Biochemist: The target is a CheW-like domain-containing protein from Clostridia.

Target sequence: MQFVIFKLGEEHFAVETDKILSINDMMTITRVPKAPDYIKGLINLRGSIKSLVDVNLLLNIESKRQQNNIIILKVDEEEIGISVDEVEEVIDIDEDKLQRLETHNTEAYIKGVIELEEKLLTVIDIEKLLNY

Starting minibinder: GAEEEFKEKLKEILEKGSVTEEDLRELQEKFLKIIEEAEDNEEDEDVIDAFGYALFNLMEKLRNQ

Predicted starting complex, target first:
């Protein structure tokens, strides 16, 4: 299984690469003040406008870090951007390394965890998270 | 100008009660022109805020149609 690893505050998260269209540096954002708080605004990706979601706010994570990266996701038939503090790496993980969690005991958008030597990765079901 | 074109296209969409991908492409193009031509003043910022919100809502509407 292949994942993109990114940071929100001091926490590490993972999303499967089959949901990811691209990873970009932060770009100019047009605010949408009347939208929900987790909508950071609109971005222009090569002439196509995408909504940009602030994942720190959506997950209620306090971060003093600058958000440096945008991950463009394919959700159903739509493309949605998420802003993250930093994209760290792309890794291949054996399926048996993913410790799956039952949804009735955790947030529905958490698939499980992956334990690496120095950090714990929270695996996110991005479609469930972005069903807001 | 681009502002008037955006308003006219928005009015057309609202009158027919639905939005298509082509409708959104046209609105996005006009919105990008408005941003490109905008000056650093409150009136232009207010236009961008209002039209950005209208565009965001129509993008969400198409997502859910």
């Amino acid at each position: 299984m292949q994942f993109v690893i990114f940071k929100l505050g001091e926490e590490h998260f993972a999303v499967e690469t089959d949901k990811i269209l691209s990873i970009n540096d932060m770009m100019t954002i047009t605010r949408v003040p009347k939208a929900p708080d987790y909508i950071k605004g609109l971005i222009n990706l090569r002439g196509s406008i995408k909504s940009l979601v602030d994942v720190n706010l959506l997950l209620n994570i306090e971060s003093k870090r600058q958000q440096n990266n945008i991950i463009i996701l394919k959700v159903d038939e739509e493309e949605i951007g998420i802003s993250v503090d930093e994209v760290e790496e792309v890794i291949d993980i054996d399926e048996d390394k993913l410790q799956r969690l039952e949804t009735h005991n955790t947030e529905a958008y958490i698939k499980g965890v992956i334990e690496l030597e120095e950090k714990l990765l929270t695996v996110i079901d991005i479609e469930k998270l972005l069903n807001y | 100008g681009a502002e008037e074109e955006f308003k006219e296209k928005l009015k057309e969409i609202l009158e027919k009660g639905s939005v298509t991908e082509e409708d959104l492409r046209e609105l996005q193009e006009k919105f990008l022109k408005i941003i490109e031509e905008a000056e650093d003043n409150e009136e232009d910022e207010d236009v961008i805020d209002a039209f950005g919100y209208a565009l965001f809502n129509l993008m969400e509407k198409l997502r859910n149609q």

All structures and binding effects here come from computation, not measurement.

The first round makes I35V+L55V+F56Q+R63M in the binder. What do the original residues touch, and what happens?

Structural biologist: Ile35 meets target Thr30, Leu55 meets target Ile49, and Phe56 covers target Val32, Ala35, Pro36 and Ile39. Arg63 salt-bridges target Glu78 and hydrogen-bonds to the target's Leu130 backbone. Predicted affinity falls sharply, and no reliable pose emerges. Losing hydrophobic bulk and a charge pair together may be responsible.

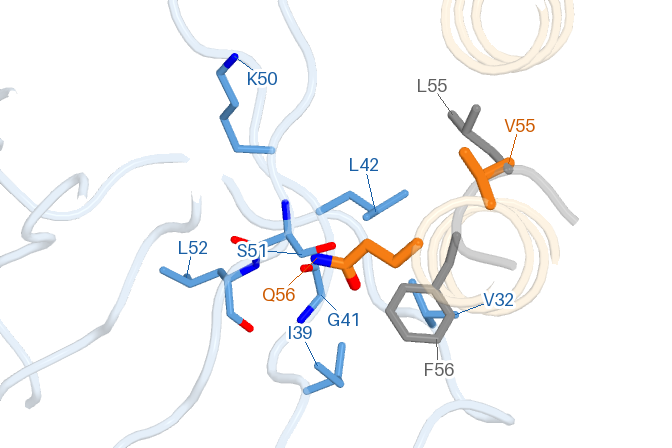
F56Q and L55V overlaid on the earlier pose near target Val32, Ile39 and Leu42, with old side chains gray, new ones orange and target residues blue. Only one of the repeated predictions is pictured each time, with dashes for its possible hydrogen bonds; only those that persist from model to model count as bonds in the text.

Biochemist: What about Q28M+L32Y+F56L+R63S, again from the start?

Structural biologist: Besides the Phe56 and Arg63 contacts, this involves Gln28, hydrogen-bonded to the target's Ile49 backbone, and Leu32, against target Asn44, Gly47 and Ile49. It is a far poorer predicted binder, with uncertain placement. Methionine cannot donate glutamine's hydrogen bond, but no single change can be blamed.

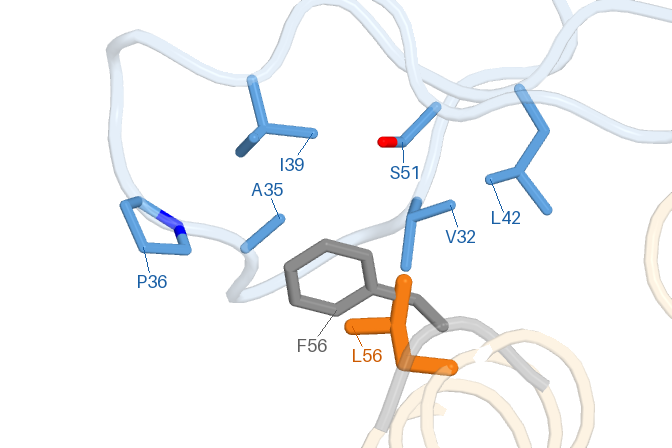
F56L beside target Val32, Ala35, Pro36 and Ile39.

Biochemist: And F31I+L32M+D49Y+R63D?

Structural biologist: Leu32 and Arg63 change alongside Phe31, which touches target Thr30 and Ile49, and Asp49, which pairs with target Arg31. The modelled interaction gets much weaker, with no dependable pose. Both salt-bridging residues go, and Asp63 might repel target Glu78.

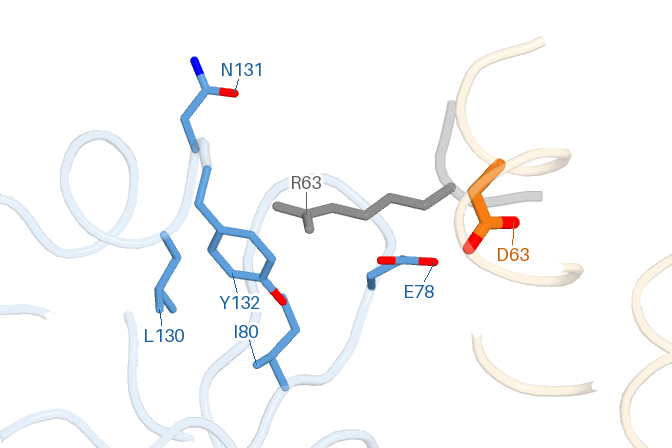
R63D overlaid on the earlier pose near target Glu78 and Leu130.

Biochemist: How does L32I fare alone?

Structural biologist: Leu32 lies against target Asn44, Gly47 and Ile49. Predicted affinity rises, making this the running best. Isoleucine keeps those partners, while binder Phe31 trades target Ile49 for Leu42. Branching nearer the backbone may fit this surface better.

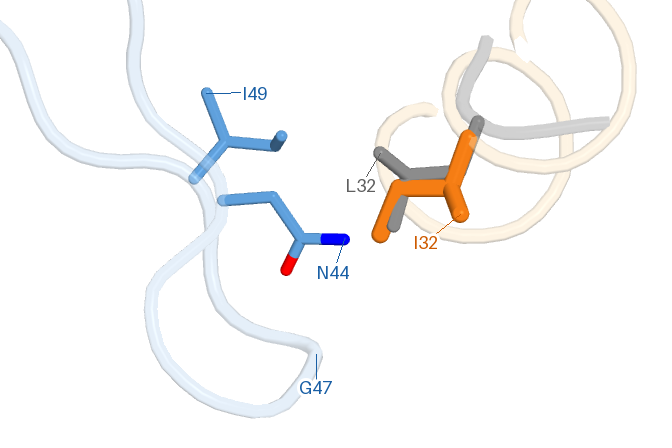
L32I beside target Asn44, Gly47 and Ile49.

Biochemist: What does adding D49E do?

Structural biologist: Binder Asp49 pairs with target Arg31 and touches target Pro33. The change is expected to enhance affinity and is kept. Glu49 retains both contacts, perhaps reaching them more comfortably with its extra carbon. Elsewhere, Phe31 regains target Ile49 and Arg63 meets target Tyr132, although binder Glu60 approaches the like-charged target Glu78.

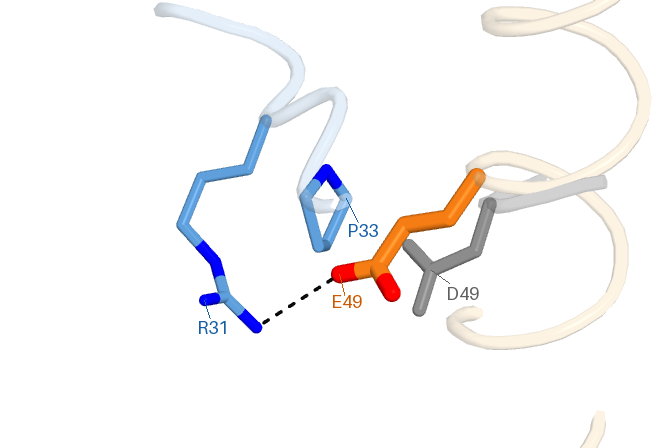
D49E with target Arg31 and Pro33.

Biochemist: And F56W on that design?

Structural biologist: Phe56 now rests on target Ala35, Pro36 and Ile39. Predicted affinity is about the same, so phenylalanine stays. Tryptophan adds target Leu42, suggesting room for a larger ring but little reward.

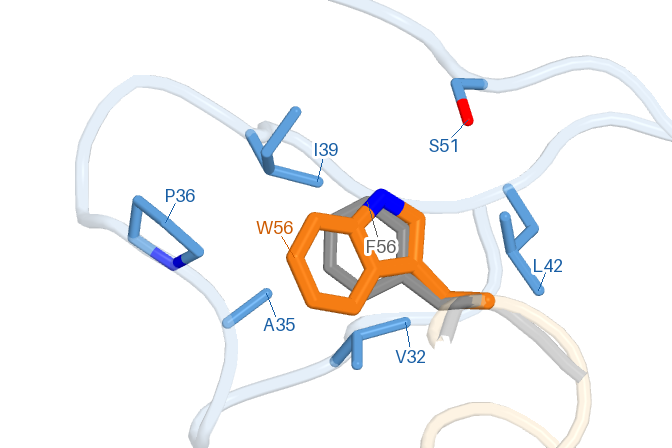
F56W among target Ala35, Pro36, Ile39 and Leu42.

Biochemist: What comes of R25K+E29N+G52A+L62Y?

Structural biologist: Gly52 grazes target Val32 and Leu42; the other three have no lasting contact. The modelled interaction gets stronger, and all four join the running best. Ala52 additionally brushes target Thr30 and Arg31, Asn29 skims target Gly47, and Phe56 regains target Val32, while Arg63 leaves target Tyr132. Alanine may steady the helix and fill a small gap, though its contribution is not isolated.

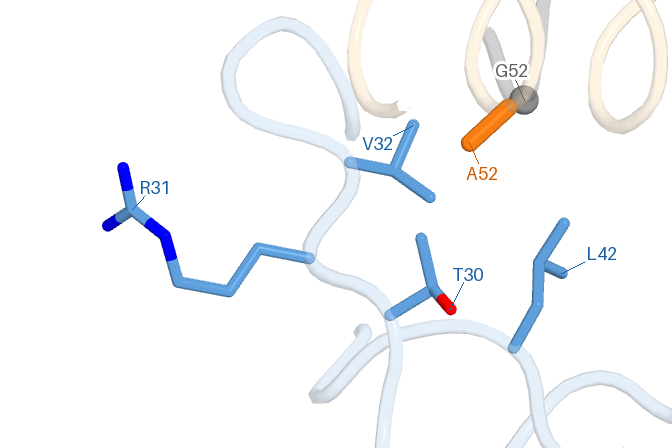
G52A near target Thr30, Arg31, Val32 and Leu42.

Biochemist: How does F56W behave in this setting?

Structural biologist: Phe56 contacts target Val32, Ala35, Pro36 and Ile39. Again predicted affinity hardly moves, and the change is dropped. Tryptophan exchanges target Val32 for Leu42, apparently an even trade.

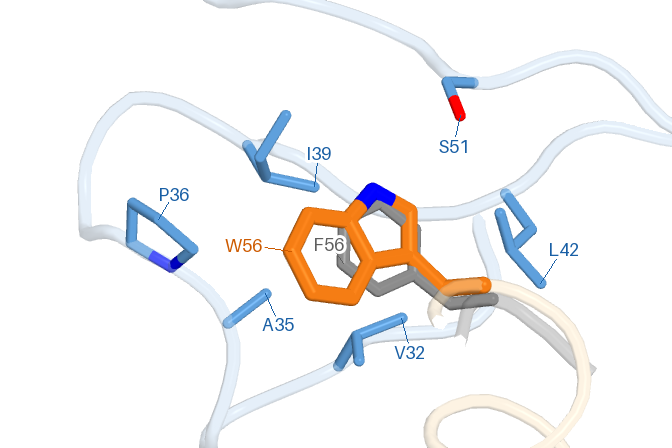
F56W with target Val32, Pro36, Ile39 and Leu42.

Biochemist: What about Y53D?

Structural biologist: Tyr53 lies along target Val32 and Lys34. The change is expected to hurt badly, and the binder cannot be reliably placed. Aspartate might seem a natural partner for lysine, but this loop probably favors a broad ring against its nonpolar atoms.

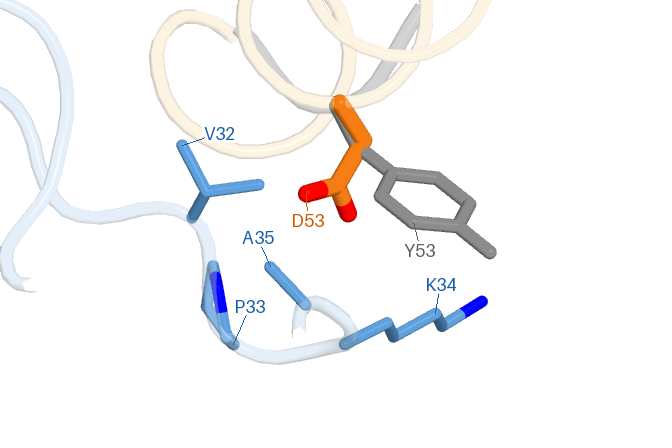
Y53D overlaid on the earlier pose beside target Val32 and Lys34.

Biochemist: And R63K?

Structural biologist: Arg63 forms a salt bridge with target Glu78. Predicted affinity holds roughly level, so the running best stands. Lysine makes the same bridge, suggesting that either positive side chain serves.

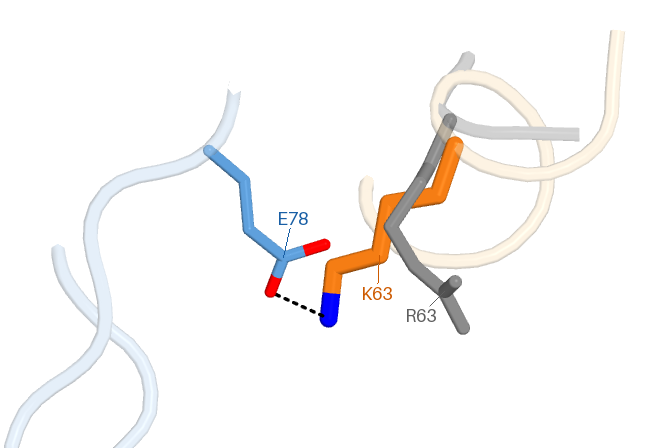
R63K beside target Glu78.

Biochemist: What does F31V do?

Structural biologist: Phe31 spans target Thr30, Leu42 and Ile49. The change is expected to reduce affinity. Valine makes no steady contact, and binder Met59 loses target Ile49 too. Though hydrophobic, valine is probably too short.

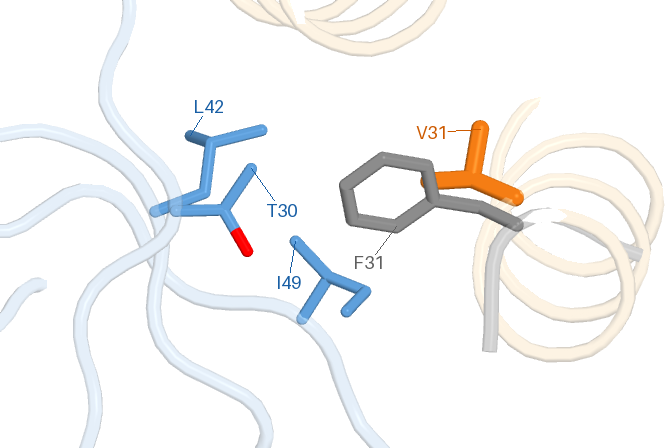
F31V near target Thr30, Leu42 and Ile49.

Biochemist: How about A50E?

Structural biologist: Binder Ala50 has no regular target partner. The modelled interaction is essentially unchanged, so alanine stays. Glu50 forms a salt bridge with target Lys34 and Arg63 reaches target Tyr132, but Phe56 loses target Val32. The new charge pair may barely repay the cost of displacing water.

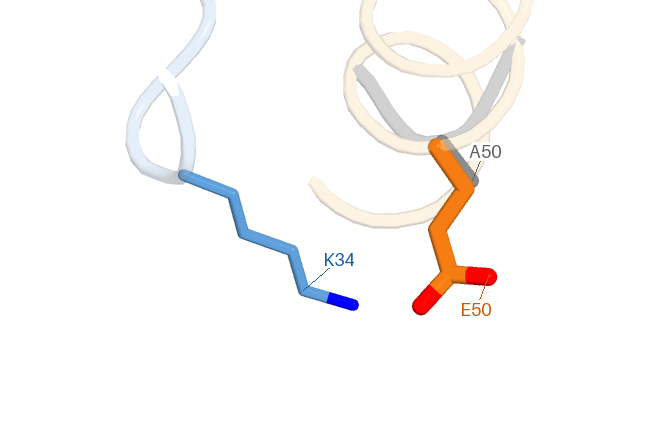
A50E beside target Lys34.

Biochemist: And F56L by itself?

Structural biologist: Phe56 sits on target Val32, Ala35, Pro36 and Ile39. Predicted affinity stays similar, and the change is not kept. Leucine gives up those partners for target Leu42, so the contacts don't readily explain the tolerance. An aromatic ring seems optional here.

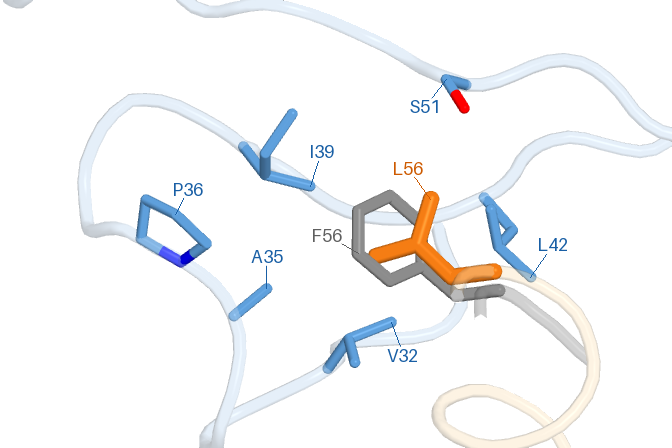
F56L among target Val32, Pro36, Ile39 and Leu42.

Biochemist: What happens with Q28M+I32S+A52L+E60K?

Structural biologist: Gln28 and Ile32 both engage target Ile49, Ala52 lightly touches target Val32 and its neighbors, and Glu60 sits near target Glu78. Predicted affinity falls steeply, leaving no trustworthy pose. Lost hydrogen bonding, reduced packing or crowding by Leu52 could outweigh any relief of charge repulsion.

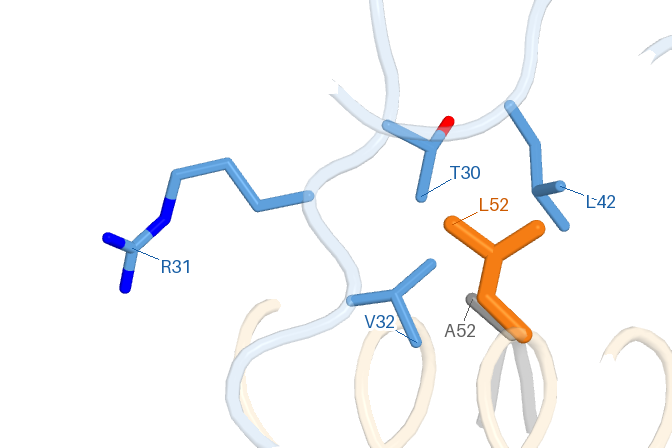
A52L overlaid on the earlier pose near target Thr30, Arg31, Val32 and Leu42.

Biochemist: And F31E?

Structural biologist: Phe31 bridges target Thr30, Leu42 and Ile49. This is a much poorer predicted binder. Glutamate keeps only target Ile49, and probably pays for putting a charge in a largely nonpolar patch.

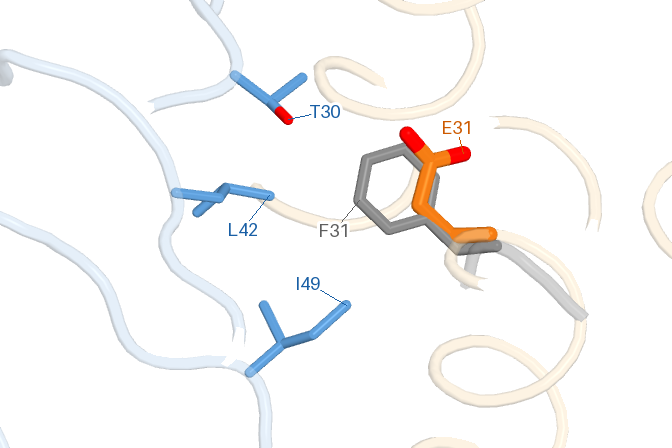
F31E with target Thr30, Leu42 and Ile49.

Biochemist: How does F31A+A52M+L55R+M59L fare?

Structural biologist: Phe31 and Leu55 share target Leu42 and Ile49, Ala52 grazes target Leu42, and Met59 meets target Ile49 and Lys50. The set is expected to reduce affinity greatly, and its pose is unresolved. Removing a ring while adding charge plausibly disrupts the hydrophobic center, but the effects cannot be separated.

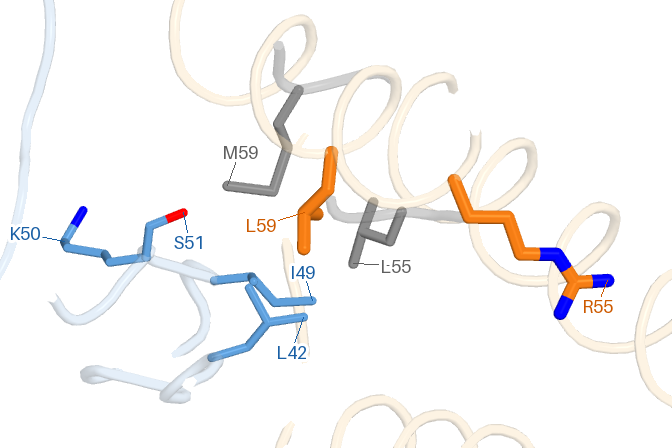
M59L and L55R near target Leu42, Ile49 and Lys50.

Biochemist: What about D23E+A50E+F51A+R63K?

Structural biologist: Of these, only Arg63 steadily contacts the target, at Glu78. Predicted affinity rises, giving a new running best. Lys63 keeps the bridge, while the other three make no stable contact. Binder Lys25 gains a hydrogen bond to the target's Gly47 backbone, though some packing against target Arg31 and Val32 is lost. A50E and R63K were each neutral alone, so the gain may come from the other changes or the combination.

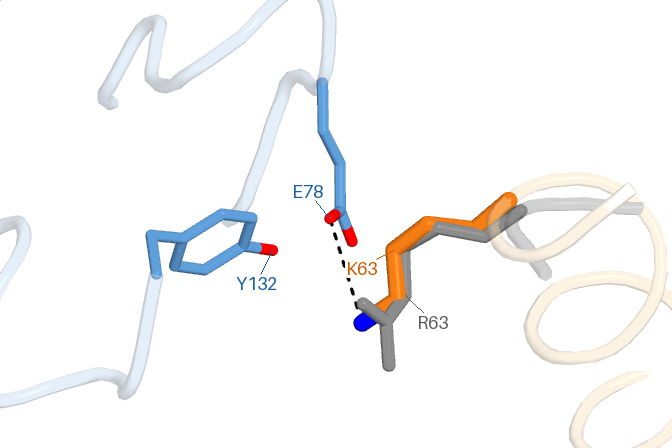
R63K with target Glu78 and Tyr132.

Biochemist: And F31Y+I35S+Y53V+M59V?

Structural biologist: Phe31 covers target Thr30, Leu42 and Ile49, and Ile35 brushes target Thr30. Tyr53 meets target Val32 and Lys34, and Met59 meets target Ile49 and Lys50. The modelled interaction gets far weaker. Tyr31 hydrogen-bonds to target Thr30 but loses Leu42, Val53 swaps target Lys34 for Pro33, and Ser35 and Val59 lack steady partners. The hydrogen bond probably cannot offset so much lost packing.

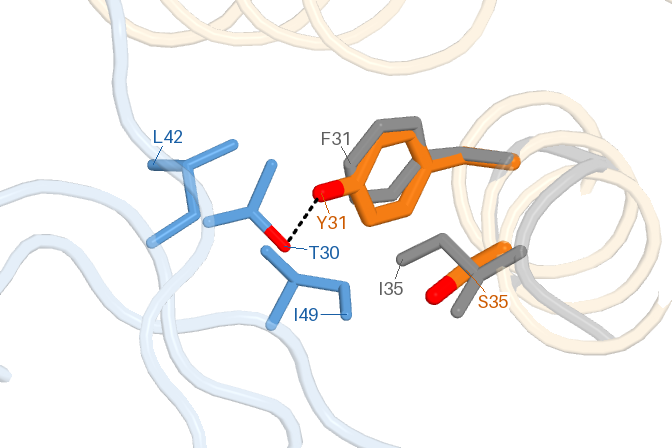
F31Y and I35S near target Thr30, Leu42 and Ile49.

Biochemist: Which design is best overall?

Structural biologist: The one carrying D23E+R25K+E29N+L32I+D49E+A50E+F51A+G52A+L62Y+R63K. It is a far better predicted binder than the start, with a confidently modelled interface.

Its sequence: GAEEEFKEKLKEILEKGSVTEEELKELQNKFIKIIEEAEDNEEDEDVIEEAAYALFNLMEKYKNQ

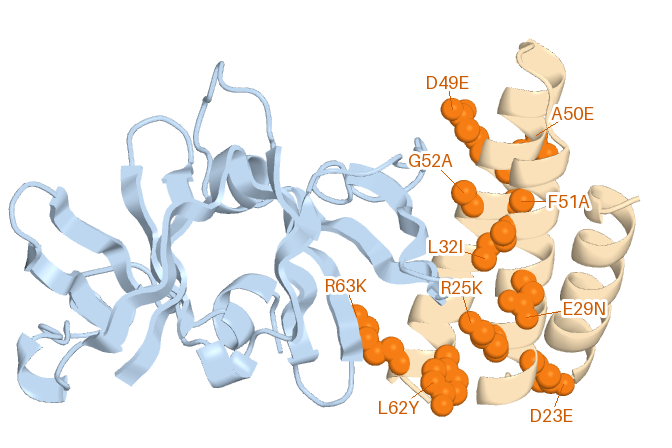
The final complex, with the target pale blue, the binder pale orange and side chains differing from the start as orange spheres.

Biochemist: So what does this target want from a binder?

Structural biologist: The predictions favor a hydrophobic center on the binder's second and third helices, with Phe31, Ile32, Leu55 and Met59 covering the target strands around Leu42 and Ile49. Binder position 31 does best with a large nonpolar ring, and 32 prefers isoleucine to leucine. Against the neighboring target loop, binder Tyr53 is worth keeping, while 56 accepts phenylalanine, tryptophan or leucine.

Around that center, they favor complementary charges: binder Glu45 and Glu49 facing target Arg31, and lysine or arginine at 63 facing target Glu78. Avoid valine or glutamate at binder position 31, aspartate at 53, and replacing several central contacts at once. An extra contact or salt bridge does not by itself guarantee higher predicted affinity.